Side-chain swaps in a minibinder against a bacterial enamine/imine deaminase

The starting design is a 90-residue minibinder that lays its third strand alongside the N-terminal strand of its target, a bacterial enamine/imine deaminase. All structures and changes in binding described here come from computation, not experiment.

Target sequence: MTRIAYDSNDVIASGPYSNAIDAGNLVYFSGQTAMNSEGGKALIGDISKQTEQCFRNLLAILSAAGLNESNVVKVNVYLTDMNNFSAMNEVYKTYFSSPYPARTCIAVLGLPLGAEVEIEMIANKDH

Starting binder sequence: ETYSVDDDGNITIIERFRNANGDLVRATLRIEPSDPLDEVVDGARRFYAVSGWTLVSVDVDPDGRVRFVFRSADGSEEKVVELDLPQFRQ

Predicted structure:
């Protein structure tokens, strides 16, 4: 399978994964936490700012792939505590308009480096 | 045009460019020997389209060399990419 990866100078993959993989019409994005950016540890306890940083990281990678939020068809949101849903959702709703991407939101036992929010996306290049 | 070939015959092409938003982008294309020609052509087309190139023609010679010709968005420039793909040799 031919494979295309996209990288942005603002968000660099730090392990055995790509930030984005183009699989034809669909582009798959690695999950992002605030810890994927400088200063993310200072945001522990601040769900709204962690959510904003997740989206800033993802939008930078979308832009590197020549895409934007209107190309997003699926979003997965991972929280370490479902009590954080409302704070996350207030930020989330500012990035999309109807019709919204499909969404999954679940609680998990933990996220990398003590993050409390992780977000991943799938985009379709056919706008 | 620079590309690398690994011990298994996989080809890696890296392009660095500034996109329309002003972002510095690194894009990577990987081609495997098992990839059929139509996937290779579609992959190359999509890969160079991100940096503003439109595929004009593809030629495969008997030695398995595949020659791609692209045109820039304003039509003023031409890019030629040649890949040695021995799996397509006659």
């Amino acid at each position: 399978m031919t494979r295309i990866a996209y990288d942005s100078n603002d968000v660099i993959a730090s392990g055995p994964y790509s930030n984005a993989i183009d699989a034809g019409n669909l582009v798959y994005f690695s999950g992002q936490t605030a810890m994927n950016s400088e200063g993310g540890k200072a945001l522990i306890g601040d769900i709204s700012k962690q959510t904003e940083q997740c989206f800033r990281n993802l939008l930078a990678i979308l832009s590197a792939a020549g895409l934007n939020e209107s190309n997003v068809v699926k979003v997965n949101v991972y929280l370490t505590d479902m009590n954080n849903f409302s704070a996350m959702n207030e930020v989330y709703k500012t990035y999309f308009s109807s019709p919204y991407p499909a969404r999954t939101c679940i609680a998990v036992l933990g996220l990398p480096l003590g993050a409390e929010v992780e977000i991943e996306m799938i985009a379709n290049k056919d706008h | 045009e620079t590309y690398s070939v690994d011990d298994d015959g996989n080809i890696t092409i890296i392009e660095r460019f500034r996109n329309a938003n002003g972002d510095l982008v690194r894009a990577t294309l990987r081609i495997e020997p098992s990839d059929p020609l139509d996937e290779v052509v579609d992959g190359a087309r999509r890969f160079y389209a991100v940096s503003g190139w439109t595929l004009v023609s593809v030629d495969v010679d008997p030695d398995g060399r595949v020659r791609f010709v692209f045109r820039s968005a304003d039509g003023s420039e031409e890019k030629v990419v040649e890949l040695d793909l021995p799996q397509f040799r006659q």

Binder Arg26, Thr28 and Arg30 pair through backbone hydrogen bonds with target Asp7, Ala5 and Arg3, respectively. Binder Leu29, Arg46 and Phe47 gather around target Ile4, while binder Ala27 and Val50 rest against target Tyr6. At one end of the paired strands, binder Asp35 holds the target's N-terminus. At the other, binder Asn19, Asn21 and Asp23 hydrogen-bond to Ser63 in a target helix. Each candidate is made from, and compared with, the best design so far, called the parent.

(1) The pair p.Thr28Arg + p.Arg46Glu is predicted to impair binding severely. In the parent, Thr28 pairs with target Ala5, and Arg46, on the first helix, forms a salt bridge with target Asp22. Glutamate could repel that aspartate, but the candidate cannot be placed reliably on the target, and neither swap can be blamed alone. Both are discarded.

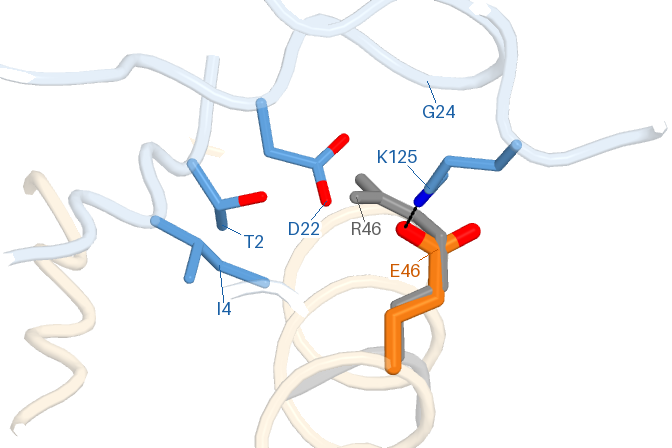
The p.Arg46Glu site, with the old side chain in gray, the new one in orange, and target residues including Ile4, Asp22 and Lys125 in blue. Each close-up shows one of several predicted models, with close polar atoms joined by dashes; the text goes by what most predictions agree on, which may be fewer bonds.

(2) The second-strand swap p.Asn19Tyr is predicted to weaken binding. Asparagine hydrogen-bonds to the backbone of target Ser63, whereas tyrosine also reaches that of Ala64 and Gly66 and lies against the helix. Binder Asn21 loses its bond to target Ser63, but with other contacts gained, the cause of the setback is unclear. The parent is retained.

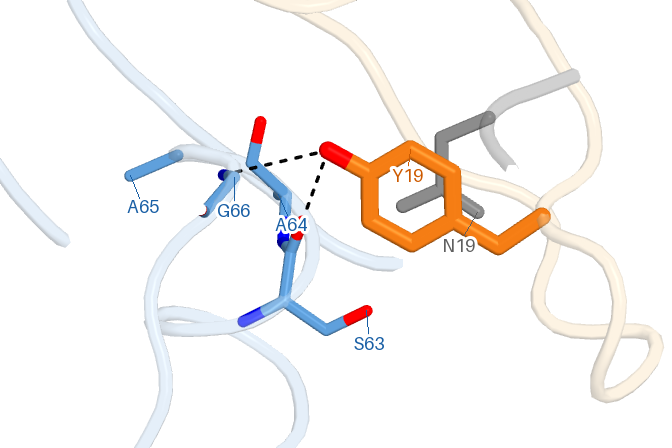
The swap p.Asn19Tyr beside target Ser63, Ala64, Ala65 and Gly66.

(3) Combining p.Asp23Glu + p.Glu39Ile is computed to be unfavorable. Glu23 preserves the hydrogen bond to target Ser63, and position 39, on the first helix, only grazes the target with either side chain. Binder Asp35 loses its hold on target Thr2, which may account for the cost. Neither swap is kept.

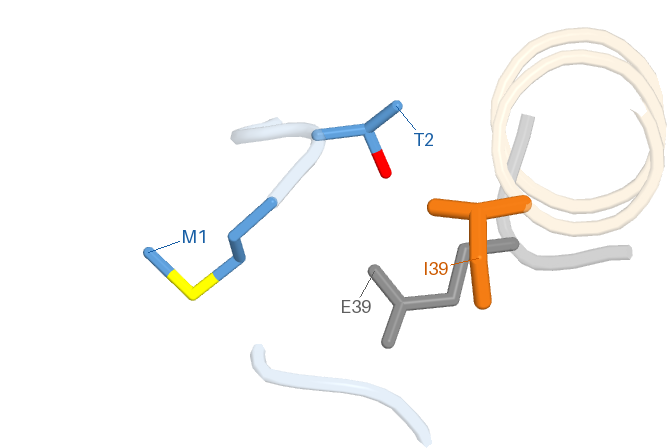
The swap p.Glu39Ile with target Met1 and Thr2.

(4) With p.Asp35Ser, predicted binding is essentially unchanged. The loop aspartate contacts target Met1 and Thr2, while serine reaches only Met1. New contacts may compensate, as binder Ile31 meets target Thr2 and binder Glu32 pairs with the backbone of target Met1. The starting design remains the parent.

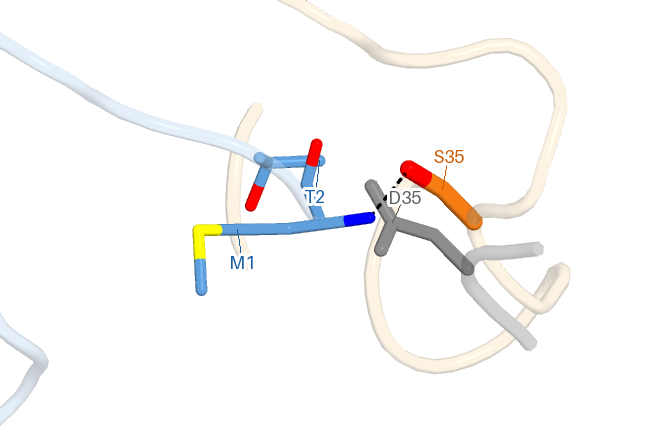
Target Met1 and Thr2 at the site of p.Asp35Ser.

(5) The third-strand swap p.Asp23Lys is predicted to improve binding. A hydrogen bond to target Ser63 gives way to a salt bridge with target Asp10, suggesting that a long, positive side chain suits this acidic loop position. Binder Glu32, Asp35 and Glu39 also gain hydrogen bonds at the target's N-terminus. This candidate becomes the parent.

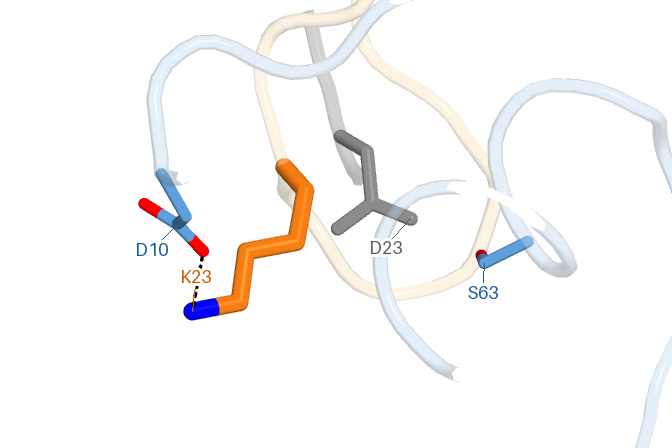
The swap p.Asp23Lys with target Asp10 and Ser63.

(6) Introducing p.Val25Tyr is predicted to impair binding. Valine, on the third strand, fits against target Ser8 and Ala64. Tyrosine extends to Ser63 as well, and binder Asn21 loses its hydrogen bond there. The ring may be too bulky for the space between the target's strand and helix, and Val25 stays.

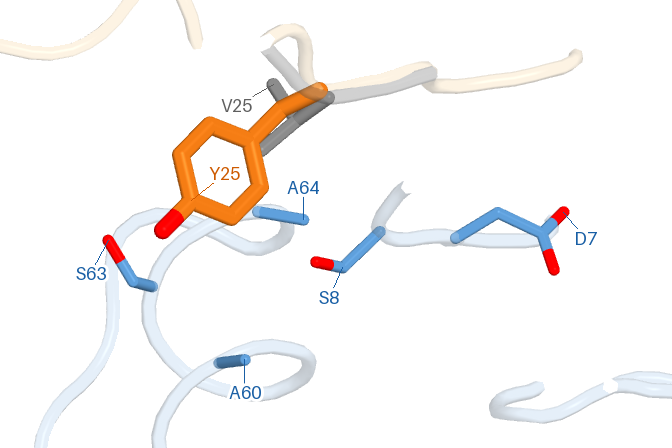
The swap p.Val25Tyr among target Ser8, Ala60, Ser63 and Ala64.

(7) Together, p.Ala20Glu + p.Arg30Tyr are predicted to strengthen binding. Position 20 has no lasting target contact before or after. Tyr30 keeps the backbone pairing with target Arg3 and now lies against that residue, which also gains a salt bridge from binder Glu32. Binder Arg46 adds a hydrogen bond to the backbone of target Gly24. Removing a positive charge beside Arg3 plausibly helps, although the swaps are not tested separately. Both are carried forward.

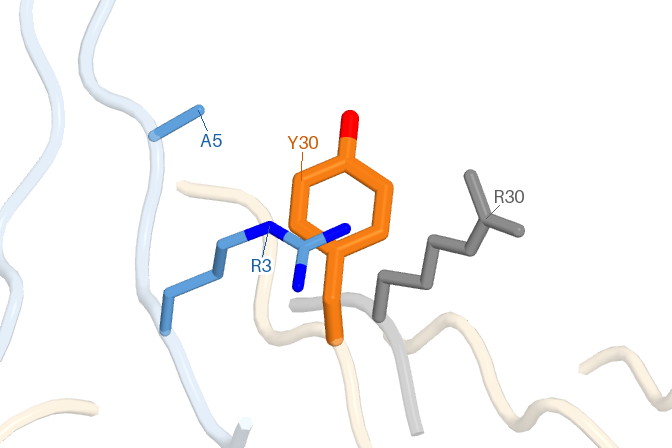
The swap p.Arg30Tyr opposite target Arg3 and Ala5.

(8) The combination p.Thr28Arg + p.Asp35Val is computed to be highly unfavorable. The parent's residues bond to target Ala5 and the N-terminus, but no dependable arrangement emerges for their replacements. Candidate 1 shares both Arg28 and this result, which casts suspicion on the arginine without isolating it. The parent stands.

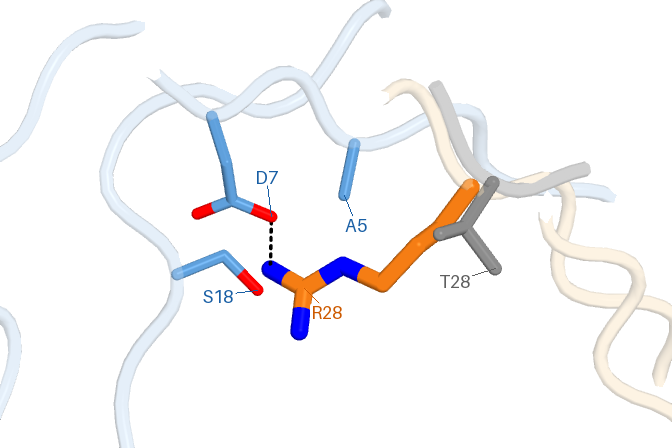
The swap p.Thr28Arg with target Ala5, Asp7 and Ser18.

(9) The swap p.Val25Ala is predicted to make little difference to binding. Alanine touches target Ala64 as valine does, although binder Asn21 loses its bond to target Ser63. Read with candidate 6, this suggests that the site accepts a smaller side chain more readily than a larger one. Valine is retained.

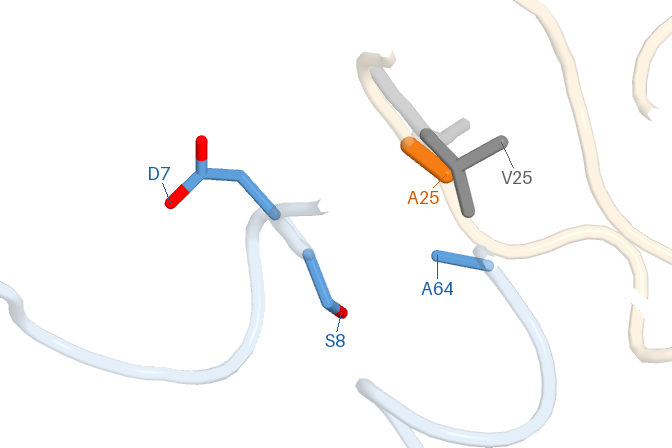
Target Asp7, Ser8 and Ala64 around p.Val25Ala.

(10) Making p.Leu29Gln is predicted to weaken binding sharply. In this parent, leucine only brushes target Thr2, Arg3 and Ile4. Glutamine settles against Thr2, while binder Asp35 and Glu39 lose packing at the N-terminus and Asn21 releases target Ser63. A polar amide may be poorly suited beside the nonpolar cluster around target Ile4, or may disturb the binder's own core. Leu29 stays.

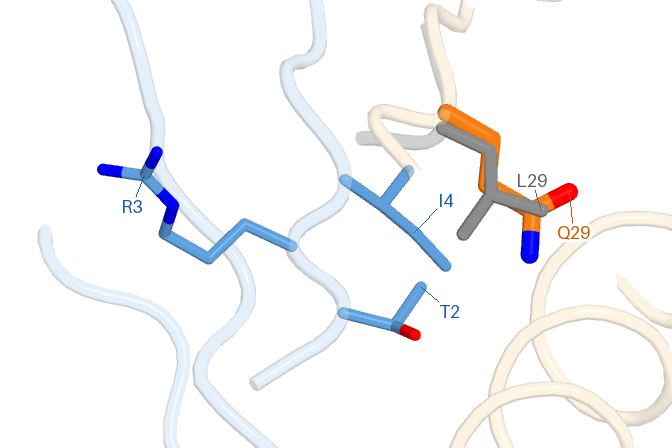
The swap p.Leu29Gln alongside target Thr2, Arg3 and Ile4.

(11) For p.Asn19Thr, the computed effect on binding is neutral. A hydrogen bond to target Ser63 becomes a packing contact. Binder Val25 gains contact with target Ser8, while binder Asn21 and Val50 lose theirs with target Ser63 and Tyr6. These changes appear to balance, and the swap is not adopted.

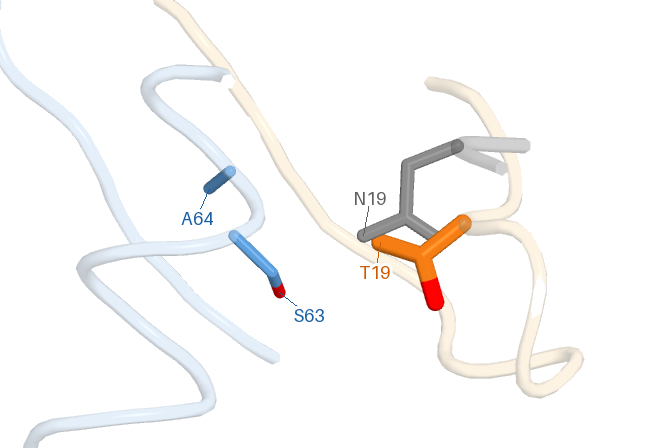
The swap p.Asn19Thr next to target Ser63 and Ala64.

(12) The pair p.Phe17Ile + p.Arg46Phe is predicted to impair binding greatly. Position 17 loses its marginal contact with target Ala64. Phe46 still meets target Ile4 and lies against Lys125, but gives up arginine's packing and hydrogen bond at Gly24. Any relief of repulsion from Lys125 seems outweighed, perhaps by those losses or by altered packing within the binder. Both swaps are dropped.

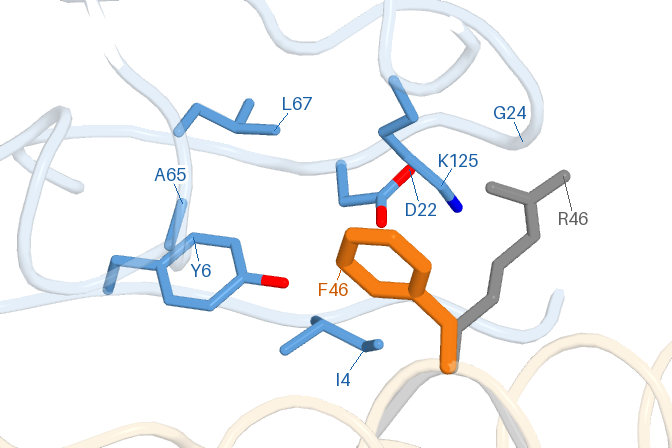
The swap p.Arg46Phe with target residues including Ile4, Asp22, Gly24 and Lys125.

(13) The charge reversal p.Asp35Arg is computed to be strongly unfavorable. Aspartate hydrogen-bonds to target Met1 and Thr2, whereas arginine scarcely reaches Met1. The salt bridge from binder Glu32 to target Arg3 also disappears. A long, positive side chain probably fits poorly here, where the target's free amino terminus may repel it. The parent is unchanged.

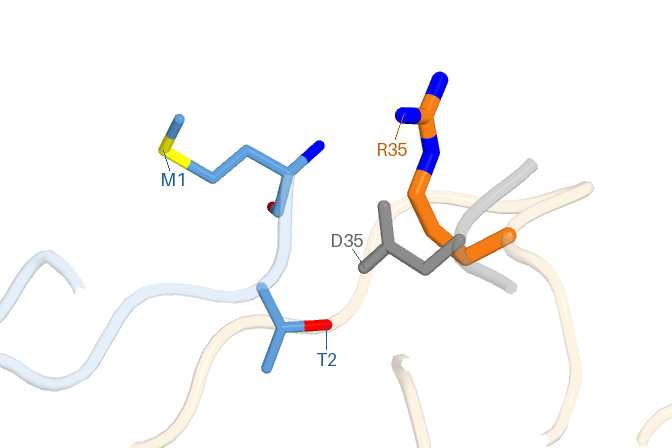
The swap p.Asp35Arg near target Met1 and Thr2.

(14) With p.Asp35Lys + p.Val50Leu, binding is predicted to weaken substantially. Lys35 touches target Met1 but makes none of aspartate's hydrogen bonds, and binder Glu32 also loses its bond to Met1. Leu50 contacts target Tyr6 just as valine does. The resemblance to candidate 13 points toward lysine, though leucine may contribute. Neither is kept.

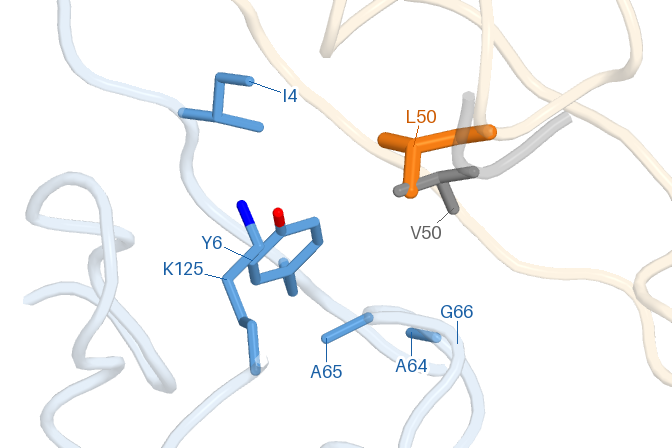
The swap p.Val50Leu with target residues including Ile4, Tyr6 and Ala65.

(15) Joining p.Thr28Leu + p.Asp35Ser is predicted to impair binding severely. Leu28 keeps the backbone bond to target Ala5 and adds packing there. Ser35 bonds only to target Met1, and binder Glu32 loses its salt bridge with target Arg3. Because serine alone is neutral in an earlier parent, leucine is the likelier cause, possibly because β-branched threonine better supports a strand. The candidate is set aside.

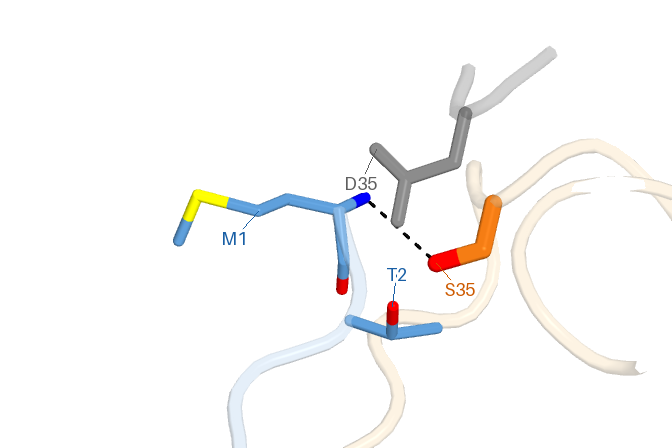
The p.Asp35Ser site with target Met1 and Thr2.

(16) Joining p.Asn19Tyr + p.Asp35Ser is predicted to improve binding. Tyr19 trades a hydrogen bond to target Ser63 for packing against Ala60 and Ser63, while Ser35 maintains hydrogen bonds to both target Met1 and Thr2. Binder Val25 gains contact with target Ser8 and Ala60, and binder Arg26 bonds to target Asn9, although some polar contacts are lost, including the salt bridge to target Arg3. Neither swap helps alone in the starting design, so the benefit seems to depend on their combination or on the swaps adopted since. Both are kept.

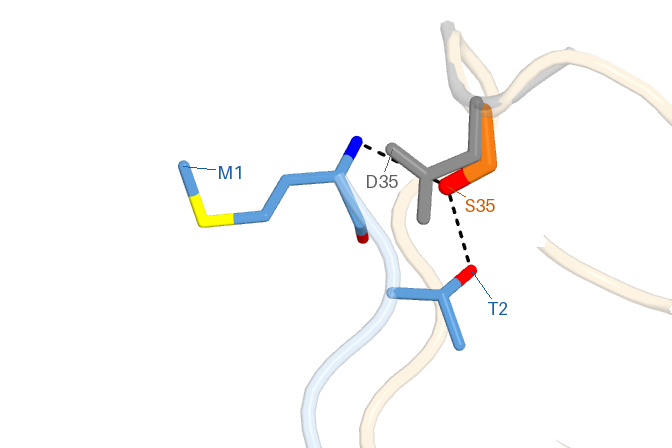
The swap p.Asp35Ser with target Met1 and Thr2, the old binder overlaid on the new pose.

Candidate 16 is the best design overall, carrying p.Asn19Tyr + p.Ala20Glu + p.Asp23Lys + p.Arg30Tyr + p.Asp35Ser. It is predicted to bind far better than the starting design, and its interface is modelled with confidence.

Final binder sequence: ETYSVDDDGNITIIERFRYENGKLVRATLYIEPSSPLDEVVDGARRFYAVSGWTLVSVDVDPDGRVRFVFRSADGSEEKVVELDLPQFRQ

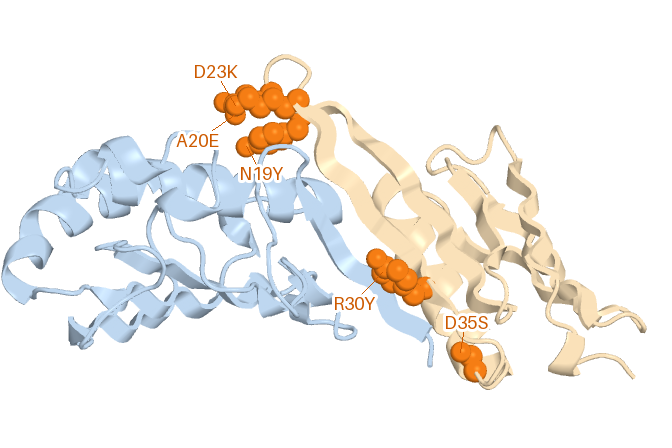
The final complex, with the target in pale blue, the binder in pale orange and the side chains that differ from the start as orange spheres.

Against this target, the predictions favor a binder that pairs with the N-terminal backbone from Met1 to Asn9, here through binder positions 24, 26, 28, 30 and 32. Along that stretch they favor threonine at 28, with Arg26 bridging to target Asp7, Lys23 near target Asp10, and Tyr30, tested only alongside Glu20, opposite target Arg3. Nonpolar Leu29 and Phe47 cover target Ile4 together with Arg46, whose charged tip can reach target Asp22. At the edges, the preference is for a small nonpolar residue at binder position 25 and a short hydrogen-bonding one at 35, while tyrosine at 19 suits the target helix only in some backgrounds.

The predictions disfavor a long, positive side chain at 35, glutamine at 29 and a bulky ring at 25. Every candidate that replaces Thr28 or Arg46 also fares much worse, although each carries a second swap, so keeping both is the cautious choice.